# A nanobody against ribosomal protein bS6, mutation by mutation

The starting design was a nanobody (VHH) lying across the β-strands and neighbouring loops of bS6, a small ribosomal subunit protein from Bacillota.

Target sequence: MREYETMYILDPELDEESINGLVDKFKALIEERGGEVKEIDRWGKRRLAYPISHRKEGYYVVMNFSATPSAAQEMERVFKITTGVLRHIIFRKDK

Starting nanobody: QVQLQESGGGLVQAGGSLRLSCAASGSITDVDMTTWYRQAPGKQREWVATMYYNGKISYASSVEGRFTLSRDNAKNTVYLQMNSLKPEDTAVYYCNLVWHVREYWGQGTQVTVSS

A model of the two together, with the target as the first chain:
């Protein structure tokens, strides 16, 4: 188990139900793989320094979790193919 | 283009203090997070502390209570105040800045704590 932090940006045009569904999806992805989600901090809509996919804003979420490296890799793969995820980054905090 | 300049490293005796600075160049606002990492010779890079956009600060357990992050928004600079330094704190300290989900790294500043 490693300590991770991820920050991901959701399409600001998504409604609240869709945003909640995506946040729950990534939480469940980690938990289903034996990980532990420690904190989810929703920063909400923020202005971007430059547009992403023609959006001038993004909905920011920061999640802290412990997981195996393979679970974190799977989450990154799912980020890349999930409609509505504009950007993501994953940090390994313990190493 | 964002460039980071670390400063404030040096040689200090155990029990001493140093203040590291991470200054960001360019016209930037609303930095997502600023993180300090350190790397001792022959070891993997270690997370030290993070300051987030919303003002939250997190510290590694090995430094909590001894190190303090602070920010001067007018100067686009984050400071790491390091007190009660130990030889184990000897490392190159790197500043990492995330601005709109892009990572930027400084070149590092050496901190050496003698016994």
């Amino acid at each position: 188990m490693r300590e991770y932090e991820t920050m991901y940006i959701l399409d600001p045009e998504l409604d609240e139900e869709s945003i909640n569904g995506l946040v729950d999806k990534f939480k469940a992805l980690i938990e289903e793989r034996g990980g532990e989600v420690k904190e989810i901090d929703r920063w909400g809509k923020r202005r971007l320094a430059y547009p992403i996919s023609h959006r001038k804003e993004g909905y920011y979420v920061v999640m802290n979790f412990s997981a195996t490296p393979s679970a974190a890799q799977e989450m990154e793969r799912v980020f890349k193919i999930t409609t509505g995820v504009l950007r993501h980054i994953i940090f390994r905090k313990d190493k | 283009q964002v460039q980071l300049q670390e400063s404030g490293g040096g040689l200090v005796q155990a029990g001493g203090s140093l203040r590291l600075s991470c200054a960001a160049s360019g016209s930037i606002t609303d930095v997502d997070m600023t993180t300090w990492y350190r790397q001792a010779p022959g070891k993997q890079r270690e997370w030290v502390a993070t300051m987030y956009y919303n003002g939250k600060i997190s510290y590694a357990s090995s430094v909590e209570g001894r190190f303090t992050l602070s920010r001067d928004n007018a100067k686009n600079t984050v400071y790491l105040q390091m007190n009660s330094l130990k030889p184990e704190d000897t490392a190159v300290y790197y500043c990492n800045l995330v601005w709109h989900v892009r990572e930027y790294w400084g070149q590092g500043t050496q901190v050496t704590v003698s016994s």

Numbering runs sequentially along each chain and follows no antibody scheme. CDR1 formed a salt bridge from D32 to target R46, CDR2 set two tyrosines against target W43, and CDR3 reached the target's L48–Y50 loop and the strand carrying I89 and F91. All structures and binding changes described here were computed, and none was checked by experiment.

## Y52W

In CDR2, Y52 hydrogen-bonded to target E5 and K93 and rested against E5 and W43. Tryptophan there was strongly disfavored by the calculation. No reliable binding geometry emerged, so the cause is uncertain, but the larger ring may not have fitted, and it lacked tyrosine's hydroxyl.

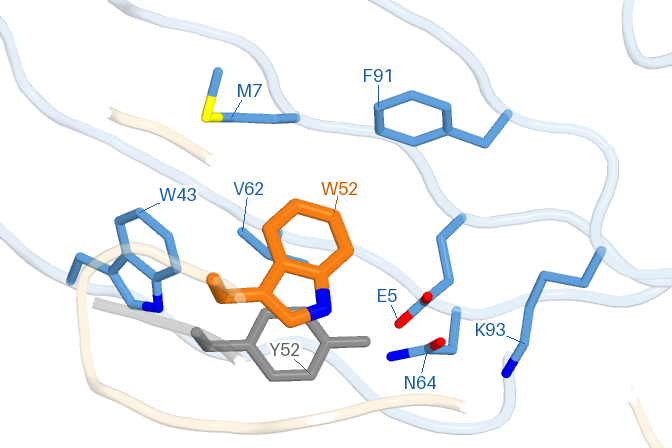
Y52W near target E5, W43 and K93, with the old side chain gray, the new one orange and target residues blue. Dashes in these pictures mark polar contacts in a single prediction; the text counts only contacts that most of the models share.

## H100F

H100 in CDR3 lay against target L48, A49 and Y50 and hydrogen-bonded to the A49 backbone. Phenylalanine was predicted to boost binding, and this design became the parent sequence. The new ring gave up that bond but kept those neighbours and reached target I52, suggesting that this largely nonpolar loop preferred a greasier partner. Elsewhere, binder W47 gained a backbone hydrogen bond with target K93, while binder Y52 lost its bond to that lysine.

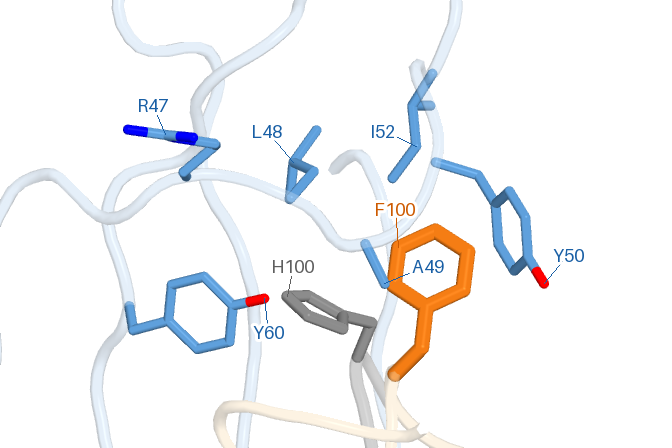
H100F beside target L48, A49, Y50 and I52.

## D30W

D30 in CDR1 held target R46 through a backbone hydrogen bond. The mutation to tryptophan was expected to hurt badly. The nanobody could no longer be placed with confidence. A backbone bond needs no particular side chain, so the added bulk or lost charge may have been responsible.

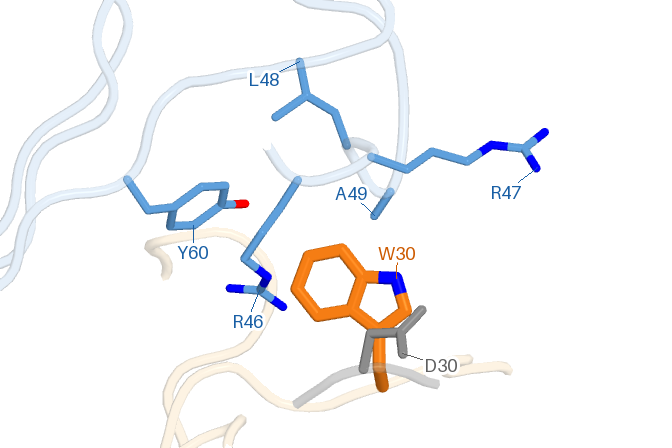
D30W with target R46, R47 and Y60.

## N54R

N54 in CDR2 hydrogen-bonded to target D41 and touched W43. With arginine here, the design was inferior to the parent sequence by the score. R54 kept the W43 contact but made neither a hydrogen bond nor a salt bridge with D41, perhaps because it was too long to use the nearby charge.

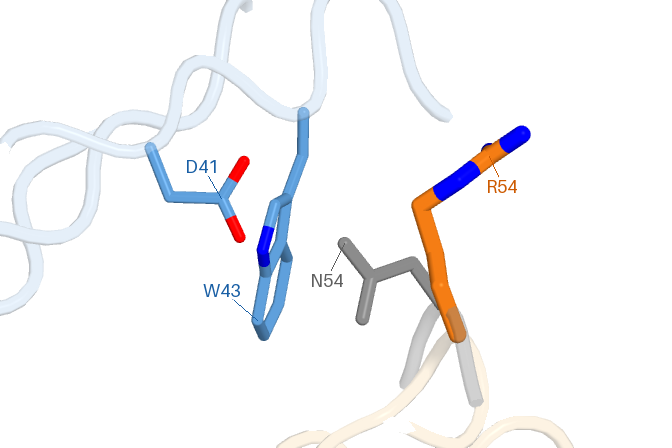
N54R next to target D41 and W43.

## Y53R

The neighbouring binder residue, Y53, leaned on target W43 and R46. Replacing it with arginine was predicted to diminish binding. The nanobody shifted, with R53 touching target A49 and bonding to the R47 backbone, while binder D30 and D32 lost their bonds to target R46. A cation was probably a poor substitute for a ring lying beside tryptophan and arginine.

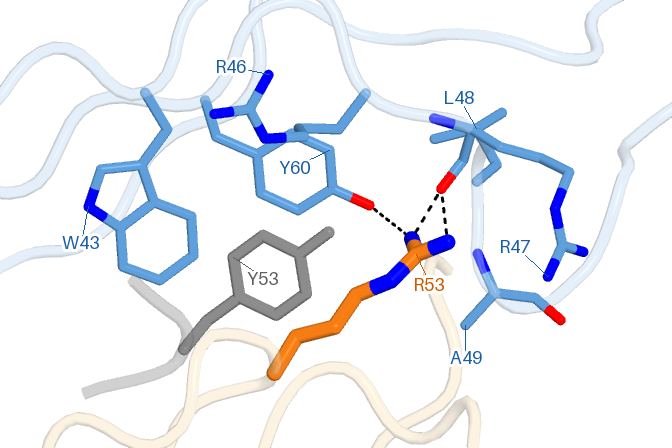
Y53R among target W43, R46, R47 and A49.

## V31L

V31 in CDR1 only grazed target R46. The calculation disfavored leucine, which came no closer to real contact. Binder M33 picked up target V62, while binder N54 and V101 lost touch with target W43 and H88, respectively. These scattered changes offered no clear explanation.

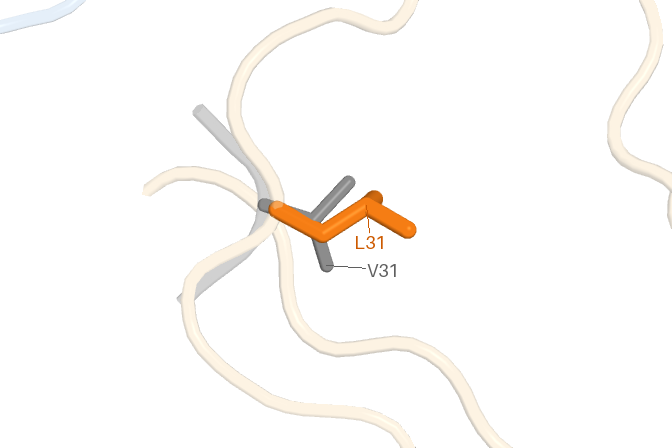
V31L, with no target residue near enough to draw.

## N54D

Binder N54, still bonded to target D41 and touching W43, was next changed to aspartate. This was expected to hurt. Both contacts disappeared, and a negative charge now sat close to D41. Since the two side chains have nearly the same shape, trading a hydrogen-bond donor for a repelling charge was the likely cost.

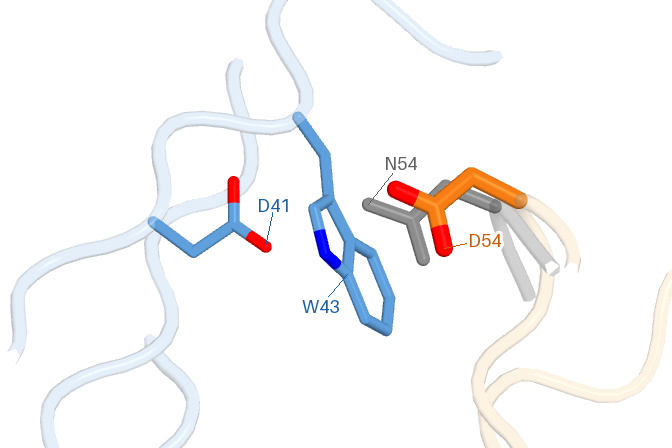
N54D alongside target D41 and W43.

## Y53F

This mutation removed the hydroxyl from binder Y53, whose side chain met target W43 and R46. The design was superior by the score and became the parent sequence, now carrying H100F and Y53F.

F53 kept both neighbours and added target Y60 as the nanobody shifted. Binder D32 gained a hydrogen bond to Y60, and binder M33 reached target I89, although the bonds from binder N54 to target D41 and from binder W47 to target K93 were lost. Dropping the hydroxyl plausibly let the ring settle closer to Y60.

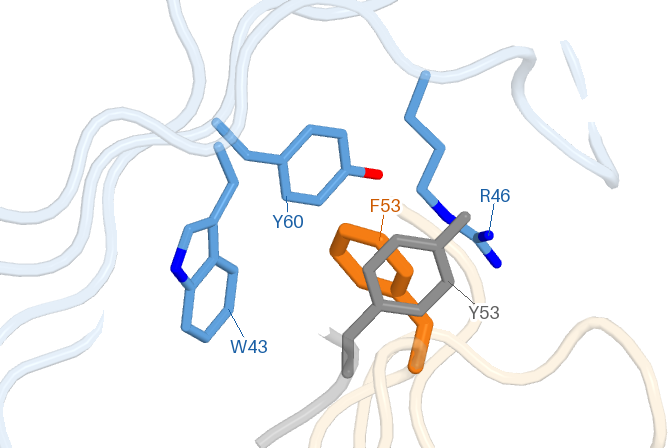
Y53F against target W43, R46 and Y60.

## T50F

T50 in CDR2 sat against target F91. Phenylalanine was predicted to diminish binding sharply. It touched both F91 and E5 on the target, but binder S58 lost its hydrogen bond to E5, and binder S61 its backbone pairing with target K93. The ring seems to have bought contact by crowding out polar bonds.

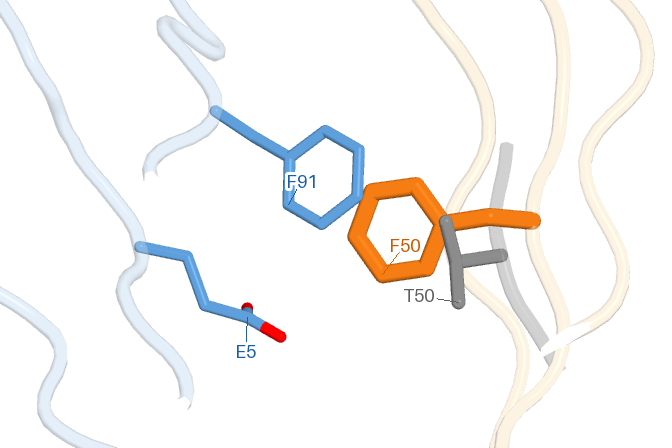
T50F with target E5 and F91.

## D30E

Binder D30, with its backbone bond to target R46, was lengthened to glutamate. The design was about level by the score, and the parent sequence stayed as it was. The same bond persisted, suggesting that a flexible acid could be accommodated where tryptophan could not.

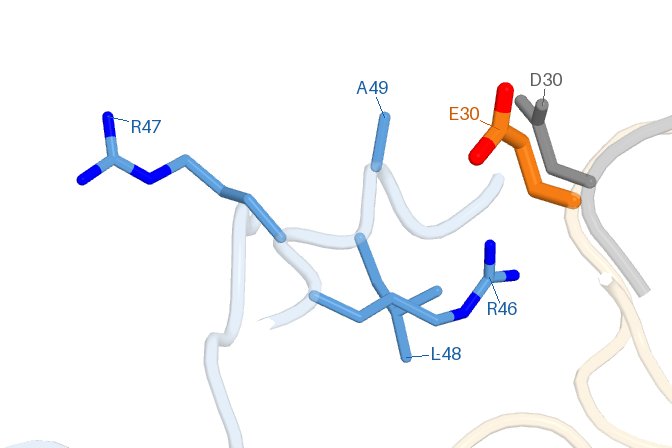
D30E near target R46, R47, L48 and A49.

## T50L

Leucine was then tried in place of binder T50, next to target F91. It was disfavored by the calculation. L50 still touched F91, so the contacts did not explain the result, though both leucine and phenylalanine were larger and less polar than threonine.

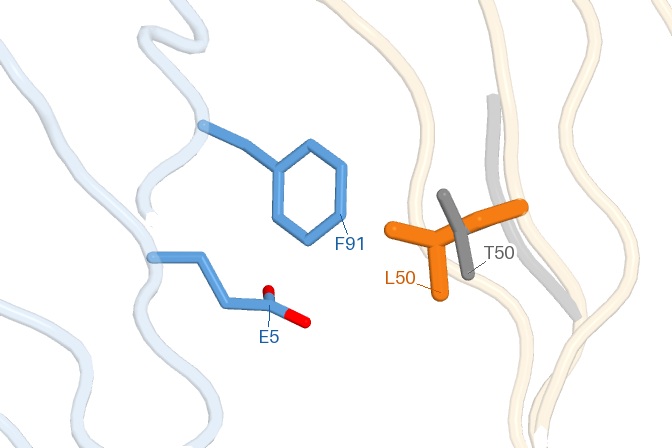
T50L beside target E5 and F91.

## Y52Q

By now binder Y52 hydrogen-bonded to target E5 and nestled among E5, M7, W43 and V62. Glutamine was expected to hurt greatly. It bonded instead to target D41 and W43, and the nanobody moved, separating binder D32 from target Y60 and binder M33 from target I89. New polar bonds apparently could not replace the ring's packing and its link to E5.

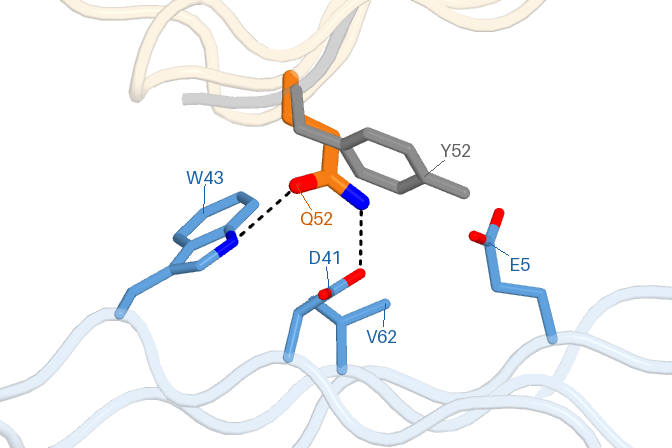
Y52Q with target E5, D41, W43 and V62, the old binder overlaid on the new pose.

## S58H

S58 in CDR2 also hydrogen-bonded to target E5. The histidine design was far inferior by the score. H58 bonded to target E39 instead, and the nanobody shifted, again losing its D32 and M33 contacts with target Y60 and I89. Histidine was probably too large to reproduce serine's bond.

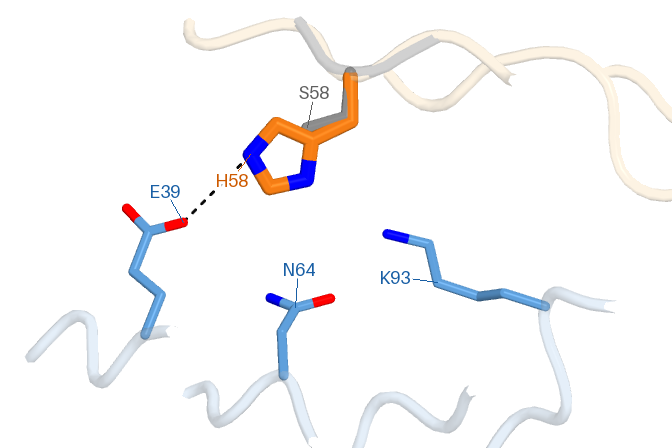
S58H with target E39, N64 and K93, the old binder overlaid on the new pose.

## F100Y

In the current parent sequence, binder F100 sat among target I9, L48, I52 and L86 and made a backbone hydrogen bond to R87. Adding a hydroxyl to give tyrosine was predicted to diminish binding severely. Of those contacts, only L48 remained. The likely reason was the cost of burying a polar group in a hydrophobic pocket.

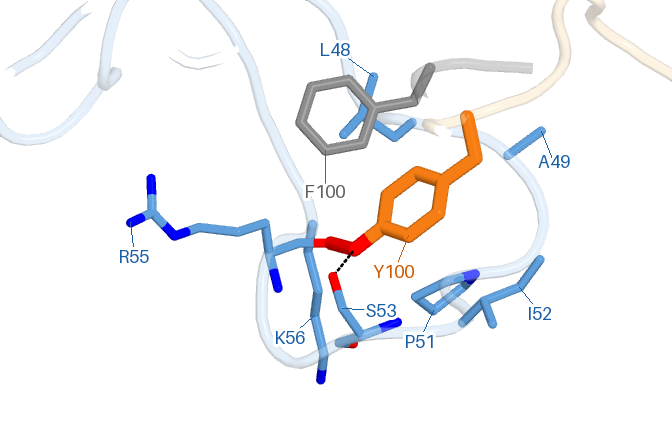
F100Y near target L48, A49 and I52.

## Y52I

Isoleucine replaced binder Y52, the ring that bonded to target E5 and covered M7, W43 and V62. The calculation strongly disfavored it and gave no trustworthy placement. Together with tryptophan and glutamine, this suggested that bulk, polarity or hydrophobicity alone was insufficient, and that the site suited tyrosine's combination of ring and hydroxyl.

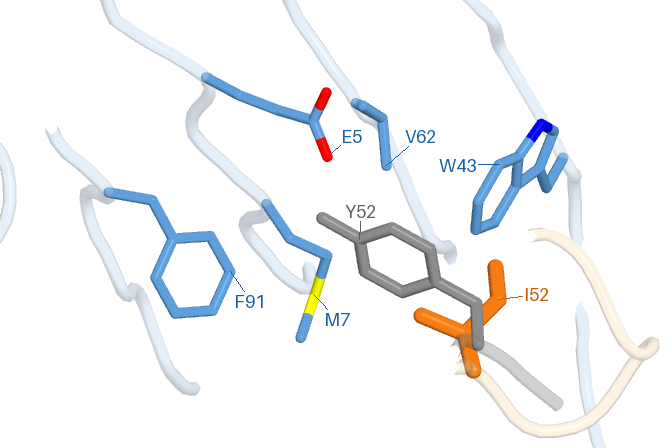
Y52I laid onto the earlier design's pose, with target E5, M7, W43 and V62.

## M33S

M33 in CDR1 spanned target M7, I89 and F91. Shortening it to serine was expected to hurt. S33 merely brushed I89, presumably leaving this nonpolar patch of the sheet poorly covered.

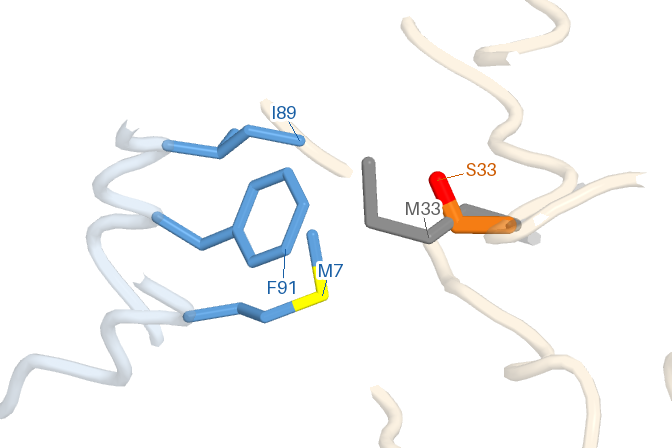
M33S with target M7, I89 and F91.

## S58A

This mutation removed the hydroxyl from binder S58, the hydrogen-bond partner of target E5. It was predicted to diminish binding by a wide margin. A58 hardly reached E5. Alanine added no bulk, so the lost bond, shared with the histidine design, was the simplest explanation.

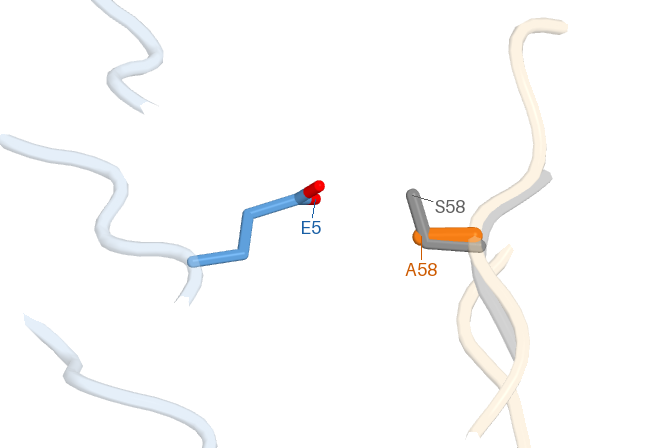
S58A next to target E5.

## V98F

V98 in CDR3 made only glancing contact with target R87. Phenylalanine was expected neither to help nor to hurt, and it was not carried forward. The ring did lie against R87, but that added contact brought no evident predicted gain.

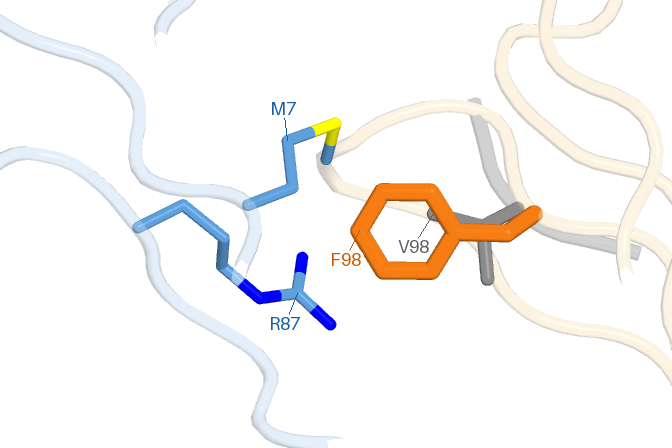
V98F with target M7 and R87.

## The resulting design and what the predictions favor

The best design carried H100F and Y53F and was far superior to the starting nanobody by the score, with a confidently modelled interface.

Final nanobody: QVQLQESGGGLVQAGGSLRLSCAASGSITDVDMTTWYRQAPGKQREWVATMYFNGKISYASSVEGRFTLSRDNAKNTVYLQMNSLKPEDTAVYYCNLVWFVREYWGQGTQVTVSS

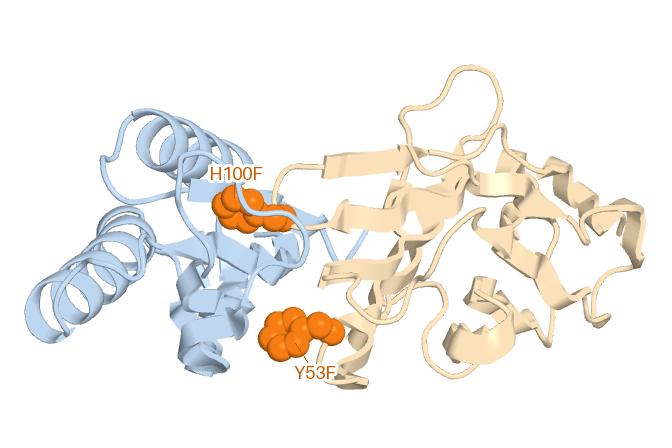
The whole final complex, with the target pale blue, the binder pale orange and the side chains that differ from the start as orange spheres.

The predictions favored plain aromatic rings at two binder positions: F100 in the pocket of target I9, L48, I52 and L86, and F53 against target W43, R46 and Y60. At both, phenylalanine was preferred to tyrosine. They also favored a long nonpolar side chain at binder position 33, covering target M7, I89 and F91.

Around target E5, the preference was for hydroxyls. Binder Y52 and S58 both bonded to it, and every replacement tried at either was strongly disfavored. Salt bridges from binder D32, K56 and E103 to target R46, D41 and R87, respectively, added to the modelled interface, though no mutation tested them.

On the binder, the calculations argued against larger nonpolar residues at 31 and 50, tryptophan at 30, arginine at 53, and either arginine or aspartate at 54. Overall, they favored snug hydrophobic packing that left the hydrogen bonds to target E5 intact.